Antibody Variants Against a Ferredoxin-Type Protein

The surface our antibody covers is made of loops, with exposed hydrophobic side chains, accessible backbone and a patch of positive charge. It belongs to a 2Fe-2S ferredoxin-type domain-containing protein from Hymenobacteraceae. Every structure and binding effect here is computed, not measured.

Here is the target: MPNLVVQNLANRVVKVAQGQTLLKALQADYIDWMHACGAKGRCTTCRLVVVEGLQHFGPLTESEEKCRAKGRLNDNERLACQCTLTGGDAIGLVPEQTKLPHLTYTD

And here is our starting antibody Fv: VH: QVQLVQSGAEVKKPGASVKVSCKASGYTFTGYGIHWVRQAPGQGLEWMGYIHPKNGETKYNEKFKGKATMTSDTSASTAYMELSSLRSDDTAVYYCAREIVNQRKLDYWGQGTTVTVSS VL: DIVMTQSPSTLSASVGDRVTITCKASQSISFLVAWYQQKPGKAPKLLISDADSLESGVPSRFSGSGSGTEFTLTISSLQPDDFATYFCQQKDLYPFTFGQGTKLEIK

Folding the sequences together gives this model.
Amino acid sequence: MPNLVVQNLANRVVKVAQGQTLLKALQADYIDWMHACGAKGRCTTCRLVVVEGLQHFGPLTESEEKCRAKGRLNDNERLACQCTLTGGDAIGLVPEQTKLPHLTYTD
Amino acid sequence: QVQLVQSGAEVKKPGASVKVSCKASGYTFTGYGIHWVRQAPGQGLEWMGYIHPKNGETKYNEKFKGKATMTSDTSASTAYMELSSLRSDDTAVYYCAREIVNQRKLDYWGQGTTVTVSS
Amino acid sequence: DIVMTQSPSTLSASVGDRVTITCKASQSISFLVAWYQQKPGKAPKLLISDADSLESGVPSRFSGSGSGTEFTLTISSLQPDDFATYFCQQKDLYPFTFGQGTKLEIK
């Protein structure tokens, strides 16, 4: 079962089940995460900046491909409401623009 | 049931201050953001800023920095907005609204507080 | 700041009509728009979030659509209770900004 480490949330470790989206894994661990479009993959507010392990993510979804084609999702970013971990562990960051005001970030 | 009850109408002279209150009930006050939005007579809506009661974090629309000060009292489940150095163009209805922060959704609004500034 | 421009400013219609109100953003905001209804002397009421997500208790005759820079609010069969002012609002970037409003009047 791969681990996601959220570096700027005090290196919080989240276990991601096979086929589980990162957002579902974060929610299961009671980690609040922005998803302004209701987790439909139509916005980029749930995006994770991938620091390590980008190759361990499952394929881009159609929603992610659309966001990337429009220049709204960078090559090192994945949508937490869409993406899975299939090939191993990853390390990511919460982007500055989507930080929640009631949480404390370690960067 | 979620409810935001605001303080009553105010009539002020130019140069005065006013403090509007927004008392929340029916939910965990520190679990949601409080936003302030104004509406001048016959005009549209204008976002002023927010406060998060859990830690007091604020963000202001630059237009209202130095004009508005947002605070909260968690023991009273009440948010406040103070307007200083009032001018006639500060005449408006001021609303508080609750935010579901991780969706940026303003789902419940107070009834509004009319502030009238006249000489 | 993101400018939200609504059209028309005033709309005259009869009960039973289909009406459409449009909102244009000065830059792409993906699907991050909300629609509000406001009756005289009352606070705004949230109708739709995320461009097309109908809020609980809102009649199904209300619908939203659009993405990027152009968004619409549609009322499929106008009822007497629907005569009000409608506002769009972007929630992509601070400061949040509203359209100038569309007053829907009885013909």

Binder residues carry HC or LC, for heavy or light chain, and unmarked residues are the target's. Numbering is sequential along each chain. We compare each mutant with the parent sequence, meaning the best design so far.

We begin with LC F31Q in CDR-L1, where phenylalanine rests against the target's Arg42. The predicted verdict is stabilizing for binding, and we keep the replacement. Glutamine retains the packing and adds a hydrogen bond to Arg42, while LC Ser30 now reaches Cys43 and hydrogen-bonds to Arg72. Removing the ring may let this loop settle better.

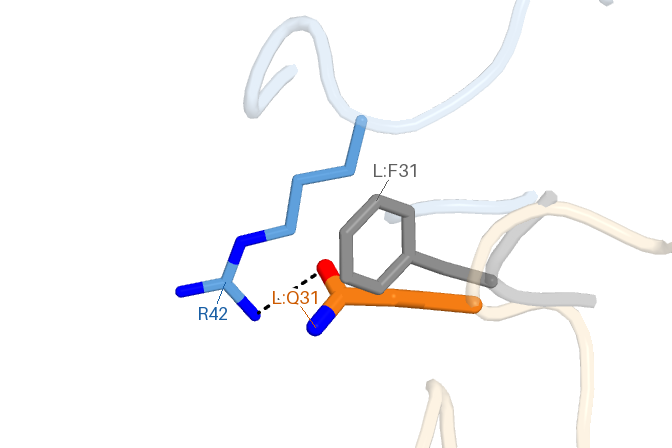
LC F31Q beside Arg42, with the old side chain gray, the new one orange and target residues blue. Here and below, any dashes link polar atoms that lie close in one sampled model; the discussion ignores those that don't recur across predictions.

Next come HC V101T and R104N in CDR-H3, with LC L32K. The valine touches Pro101 and His102, the arginine Met34, and the leucine Ala36, Cys37 and Cys43. With these replacements, the binder is predicted to rank far below the parent sequence. No reliable pose emerges. Lost nonpolar packing is plausible, but we cannot assign the blame.

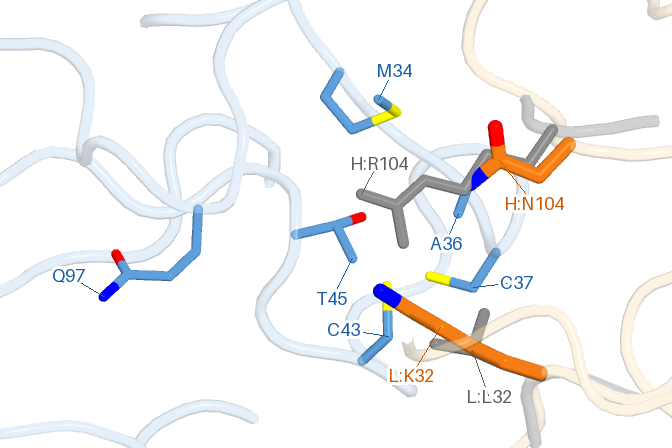
LC L32K and HC R104N, laid onto the parent sequence's pose, near Met34, Ala36, Cys37 and Cys43.

Now take HC Q103R with LC D52Q and D92Y. The glutamine grazes Met34, His35 and Ala36, while the aspartates form salt bridges with Arg42 and Arg72, respectively. Introduced together, these replacements severely compromise predicted affinity. The binding geometry is uncertain, though removing acids opposite a basic patch probably hurts.

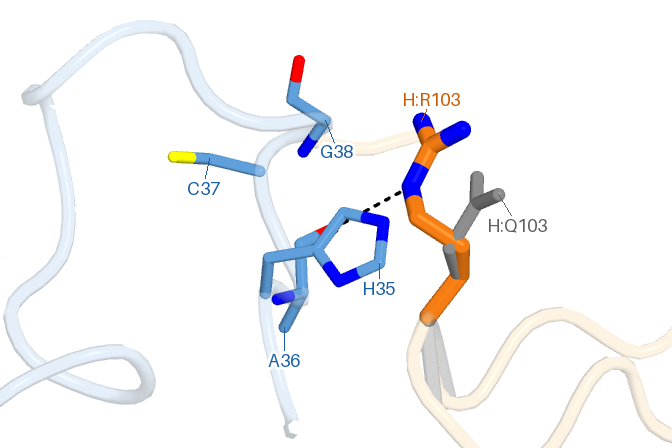
HC Q103R near His35, Ala36, Cys37 and Gly38.

Consider HC N102Y with LC D92E. The asparagine hydrogen-bonds to Asp32, lies against Asp32, His35 and Leu100, and pairs backbone to backbone with His35. The aspartate bridges to Arg72. The computed verdict is strongly destabilizing, with no dependable pose. Glutamate keeps the charge, so we might suspect the bulky tyrosine, though this pair cannot prove it.

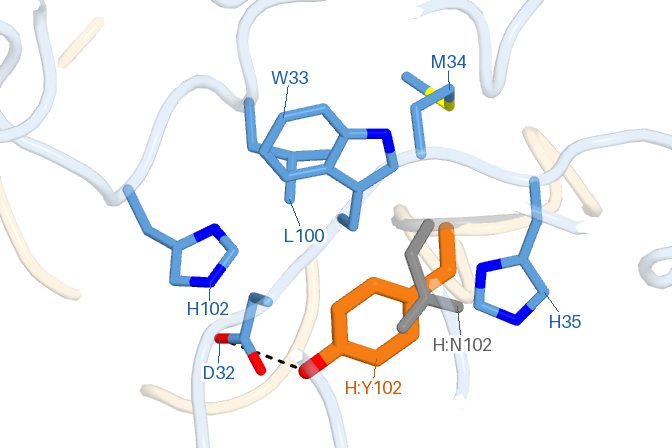
HC N102Y among Asp32, Trp33, His35 and Leu100.

Another mutant combines HC H52Y with LC Q31I and S53D. The histidine, in CDR-H2, contacts Pro101 and His102; the glutamine hydrogen-bonds to Arg42, and the serine to Lys40. This binder is expected to rank far below the parent sequence. It cannot be placed reliably, so crowding or lost hydrogen bonds remain guesses.

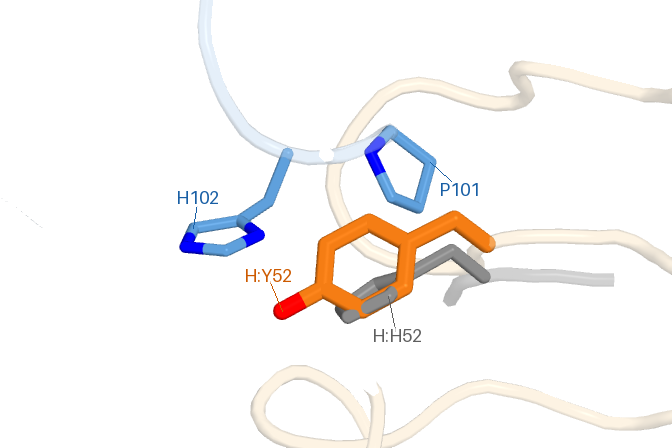
HC H52Y beside Pro101 and His102.

What about HC H52L and V101F with LC S28W? Both original HC residues lean on Pro101 and His102, and the serine brushes Arg72. Modelled affinity falls sharply, and no clear complex appears. The large new rings may be hard to accommodate, but their effects are mixed with the loss of histidine.

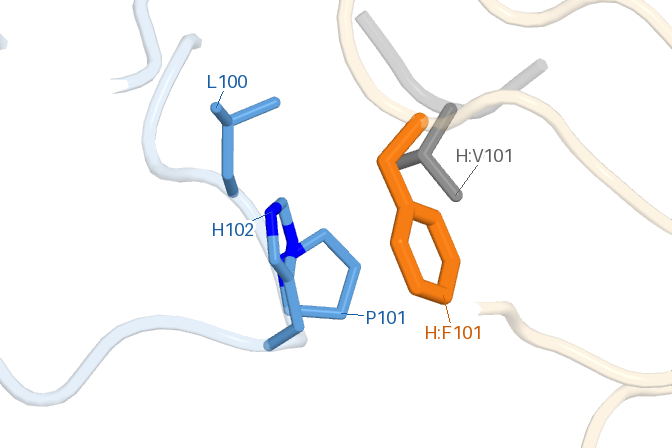
HC V101F near Leu100, Pro101 and His102.

We turn to HC R104I with LC S30F. The arginine lies on Met34; the serine touches Cys43 and hydrogen-bonds to Arg72. The predicted verdict is destabilizing. Isoleucine contacts Met34 and Ala36, and phenylalanine meets Arg42, Cys43 and Arg72, but the hydrogen bond goes. HC Tyr50 also loses Pro101, HC Val101 loses His102, and LC Leu32 loses Cys37, suggesting that new local packing disturbs the wider fit.

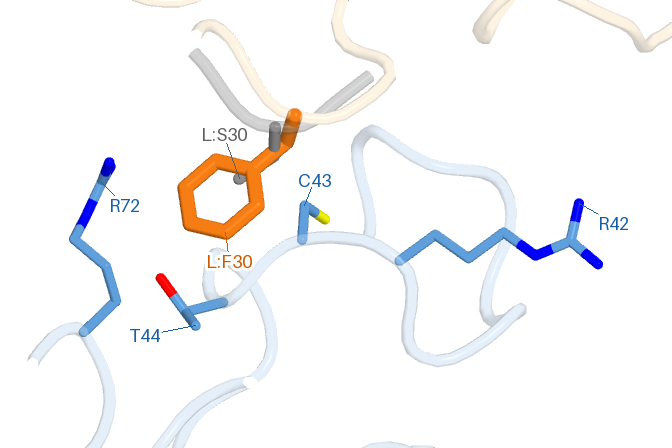
LC S30F near Arg42, Cys43 and Arg72.

HC N55E and N102I replace two asparagines, the first hydrogen-bonded to the backbone of Pro101, the second to Asp32 and His35. With both, the binder is predicted to fall far below the parent sequence. We get no trustworthy pose. Glutamate cannot donate a hydrogen bond as asparagine does, which may matter, but isoleucine could contribute too.

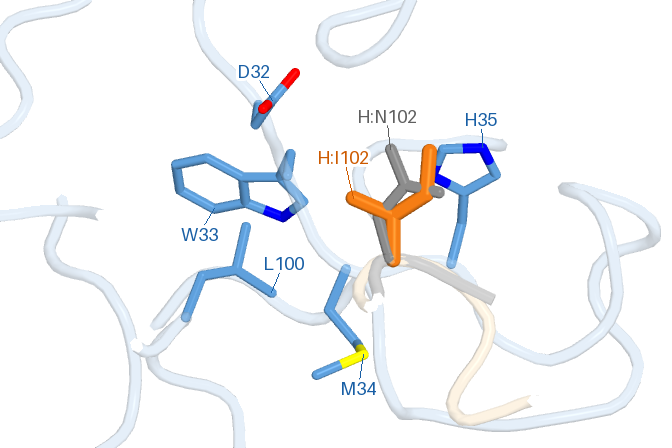
HC N102I among Asp32, Trp33, His35 and Leu100.

Here is HC Q103F alone, at the glutamine that skims Met34, His35 and Ala36. Introduced into the binder, it badly compromises computed affinity and leaves the pose unresolved. A lightly contacting position, it seems, may still lack room for a rigid ring.

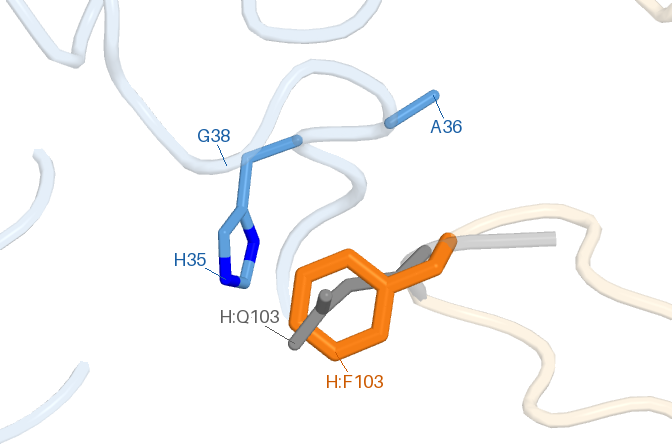
HC Q103F near His35, Ala36 and Gly38.

Now HC N102Y comes by itself, replacing the asparagine against Asp32, His35 and Leu100. The modelled verdict is strongly destabilizing, again without a credible pose. So tyrosine is enough to cause the loss without LC D92E, probably because it is too large for this site.

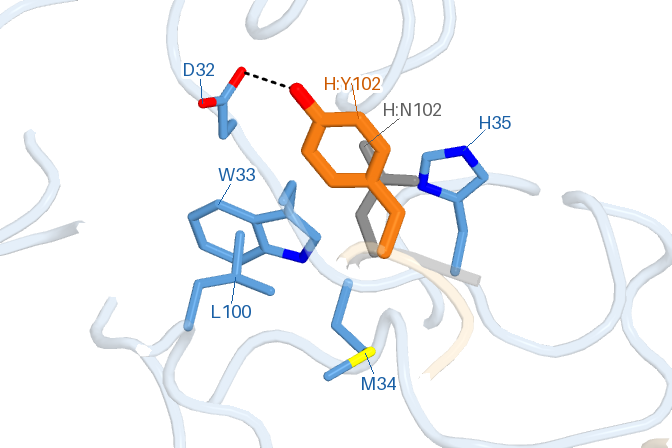
HC N102Y beside Asp32, Trp33, Met34, His35 and Leu100.

HC V101M and LC D92E alter the valine on Pro101 and His102 and the aspartate paired with Arg72. With these, the binder likely ranks below the parent sequence in predicted binding. Glutamate preserves the salt bridge, while methionine holds Pro101 but loses His102. That loss may explain the decline, although neither replacement is isolated.

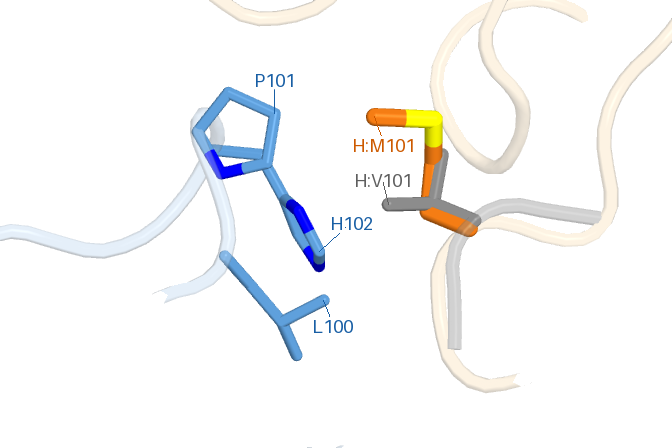
HC V101M near Leu100, Pro101 and His102.

Two lysines change in HC K54L with LC K91Y. The first rests on His102; the second, in CDR-L3, hydrogen-bonds to the backbone of Ala36. Expected affinity is greatly compromised. Leucine scarcely reaches His102, and tyrosine finds no lasting partner. Despite new backbone bonds elsewhere to Ala36 and Arg42, HC Asn102 loses Asp32 and HC Val101 loses His102. One or both lysines may help seat the neighbouring loops.

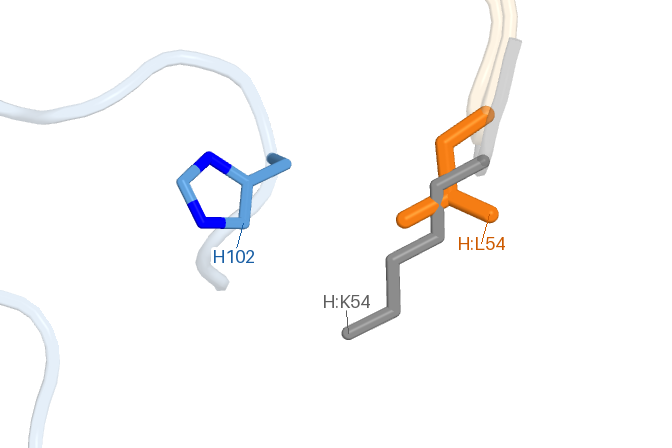
HC K54L beside His102.

Take HC V101T with N102V, changing the valine on Pro101 and His102 and the asparagine bonded to Asp32 and His35. The predicted verdict is neutral, so the parent sequence stays. Threonine keeps the old valine's contacts. The new valine gives up the Asp32 hydrogen bond, retains the His35 backbone bond and adds packing against Trp33, perhaps an even trade.

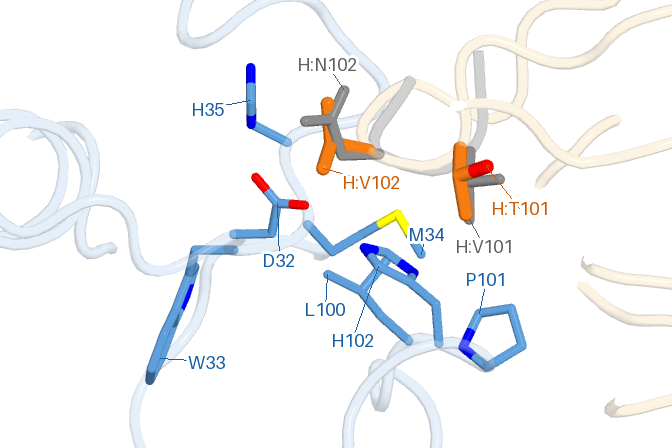
HC N102V and V101T near Asp32, Trp33, His35, Pro101 and His102.

Next, HC E57V accompanies LC Q31V. The glutamate touches Pro101, and the glutamine packs against Arg42 and hydrogen-bonds to it. With this pair, the binder is predicted to rank above the parent sequence, and both replacements carry forward. HC Val57 only grazes Pro101, LC Val31 keeps the packing without the bond, and LC Ser30 loses its bond to Arg72. These contacts do not explain the gain.

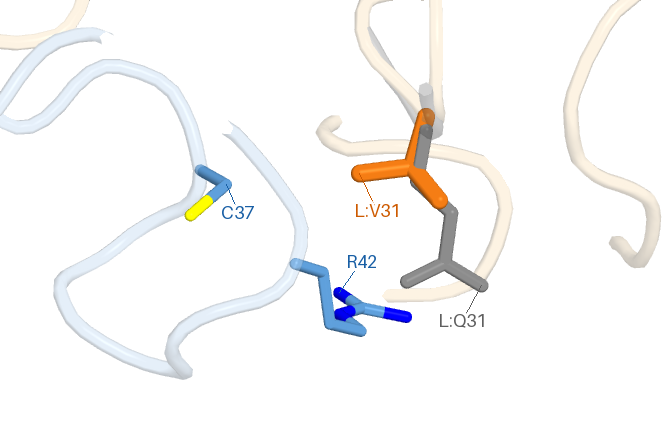
LC Q31V near Cys37 and Arg42.

LC V31Y then replaces that valine against Arg42. Introduced into the binder, it lowers predicted affinity. Tyrosine still meets Arg42, so the contacts alone tell us little. Together with the starting phenylalanine, though, it suggests that aromatic rings suit this position poorly.

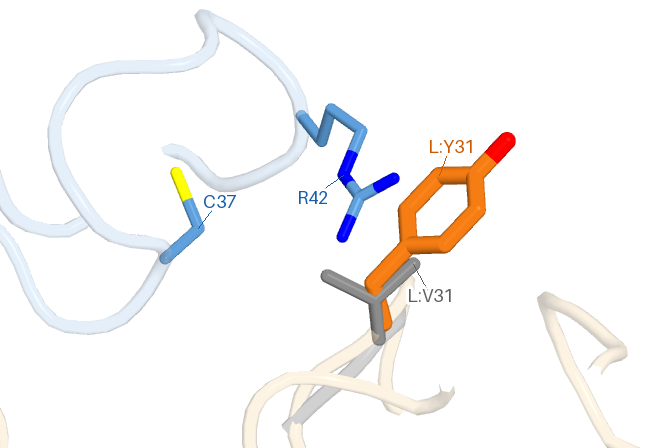
LC V31Y near Cys37 and Arg42.

Back in CDR-H3, HC V101I and R104N change the valine on Pro101 and His102 and the arginine on Met34. The computed verdict is strongly destabilizing, with no settled pose. Both mutants containing HC R104N fare badly, hinting that asparagine is too short to cover Met34, but neither tests it alone.

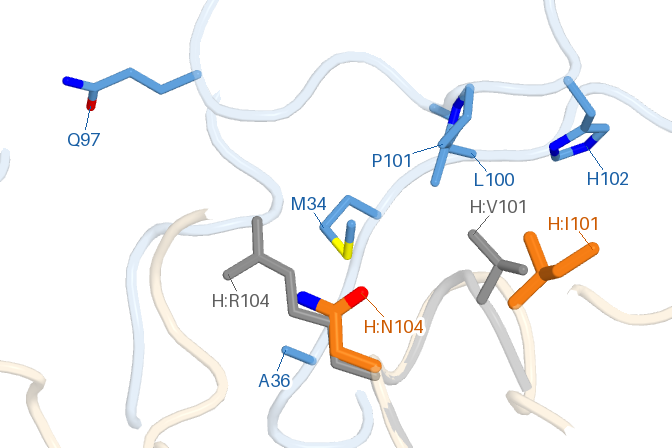
HC V101I and R104N near Met34, Ala36, Pro101 and His102.

HC R104Y changes only that arginine on Met34. With it, the binder is expected to rank below the parent sequence. Tyrosine touches Met34 and Ala36, and HC Gln103 now lies against His35, so added contacts do not guarantee improvement. Arginine's flexibility or charge may be what is missed.

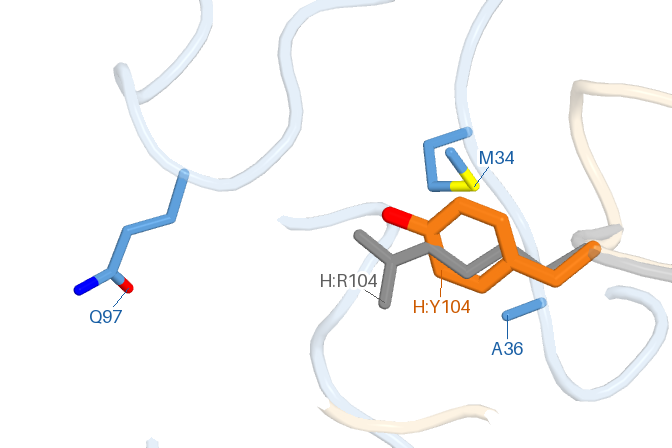
HC R104Y near Met34, Ala36 and Gln97.

Now consider HC N102T with LC I29T and S30D. The asparagine engages Asp32, His35 and Leu100, the isoleucine has no persistent target contact, and the serine brushes Arg42 and Cys43. Together they improve predicted affinity, and we keep all three. HC Thr102 packs against Asp32, Trp33 and His35 and preserves the backbone bond, while LC Thr29 finds no steady partner. LC Asp30 touches Cys43 and forms a salt bridge with Arg72. Elsewhere, LC Asp50 pairs with Lys40 and HC Gln103 settles against His35. Better charge matching is a plausible reason, though the credit belongs to the group.

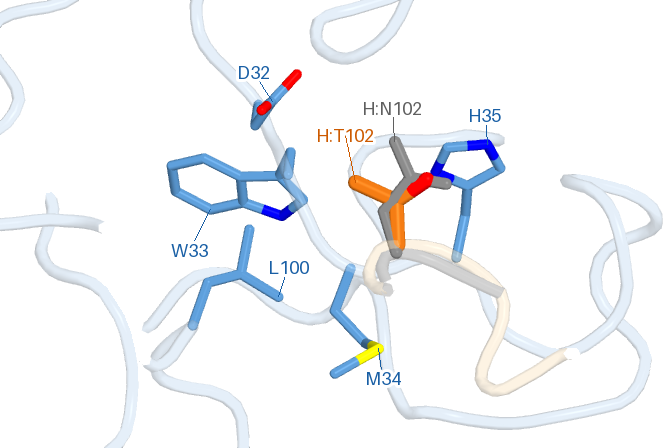
HC N102T among Asp32, Trp33, His35 and Leu100.

That mutant is our best overall, with a confidently modelled interface and predicted binding far better than at the start. Relative to the start, it carries HC E57V and N102T, and LC I29T, S30D and F31V.

Its sequence is: VH: QVQLVQSGAEVKKPGASVKVSCKASGYTFTGYGIHWVRQAPGQGLEWMGYIHPKNGVTKYNEKFKGKATMTSDTSASTAYMELSSLRSDDTAVYYCAREIVTQRKLDYWGQGTTVTVSS VL: DIVMTQSPSTLSASVGDRVTITCKASQSTDVLVAWYQQKPGKAPKLLISDADSLESGVPSRFSGSGSGTEFTLTISSLQPDDFATYFCQQKDLYPFTFGQGTKLEIK

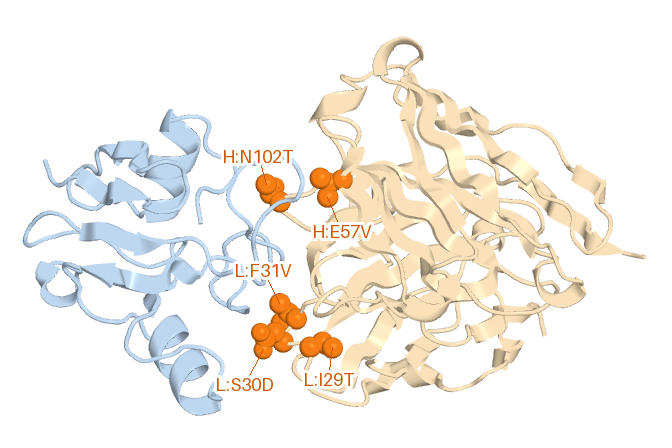
The final complex, with the target pale blue, the binder pale orange and side chains that differ from the start as orange spheres.

So what does this target want? At Lys40, Arg42 and Arg72, the predictions favor acidic partners, here aspartates at LC 30, 50, 52 and 92, supported by a hydrogen bond from LC Ser53. Nearby, they favor a nonaromatic residue such as valine at LC 31, nonpolar LC Leu32 against Ala36 and the cysteines, and LC Lys91 bonding to the Ala36 backbone.

Around Pro101 and His102, they favor keeping HC Tyr50, His52, Lys54 and Asn55, with a compact side chain at HC 101. Along Asp32 to His35, they favor a small residue such as threonine at HC 102 with its backbone bond intact, glutamine at HC 103 and arginine at HC 104. The clearest things to avoid are aromatic rings at HC 102, 103 and 104 and at LC 31, each of which lowers predicted binding on its own. The other preferences rest on modelled contacts and combined replacements, so we should hold them more loosely.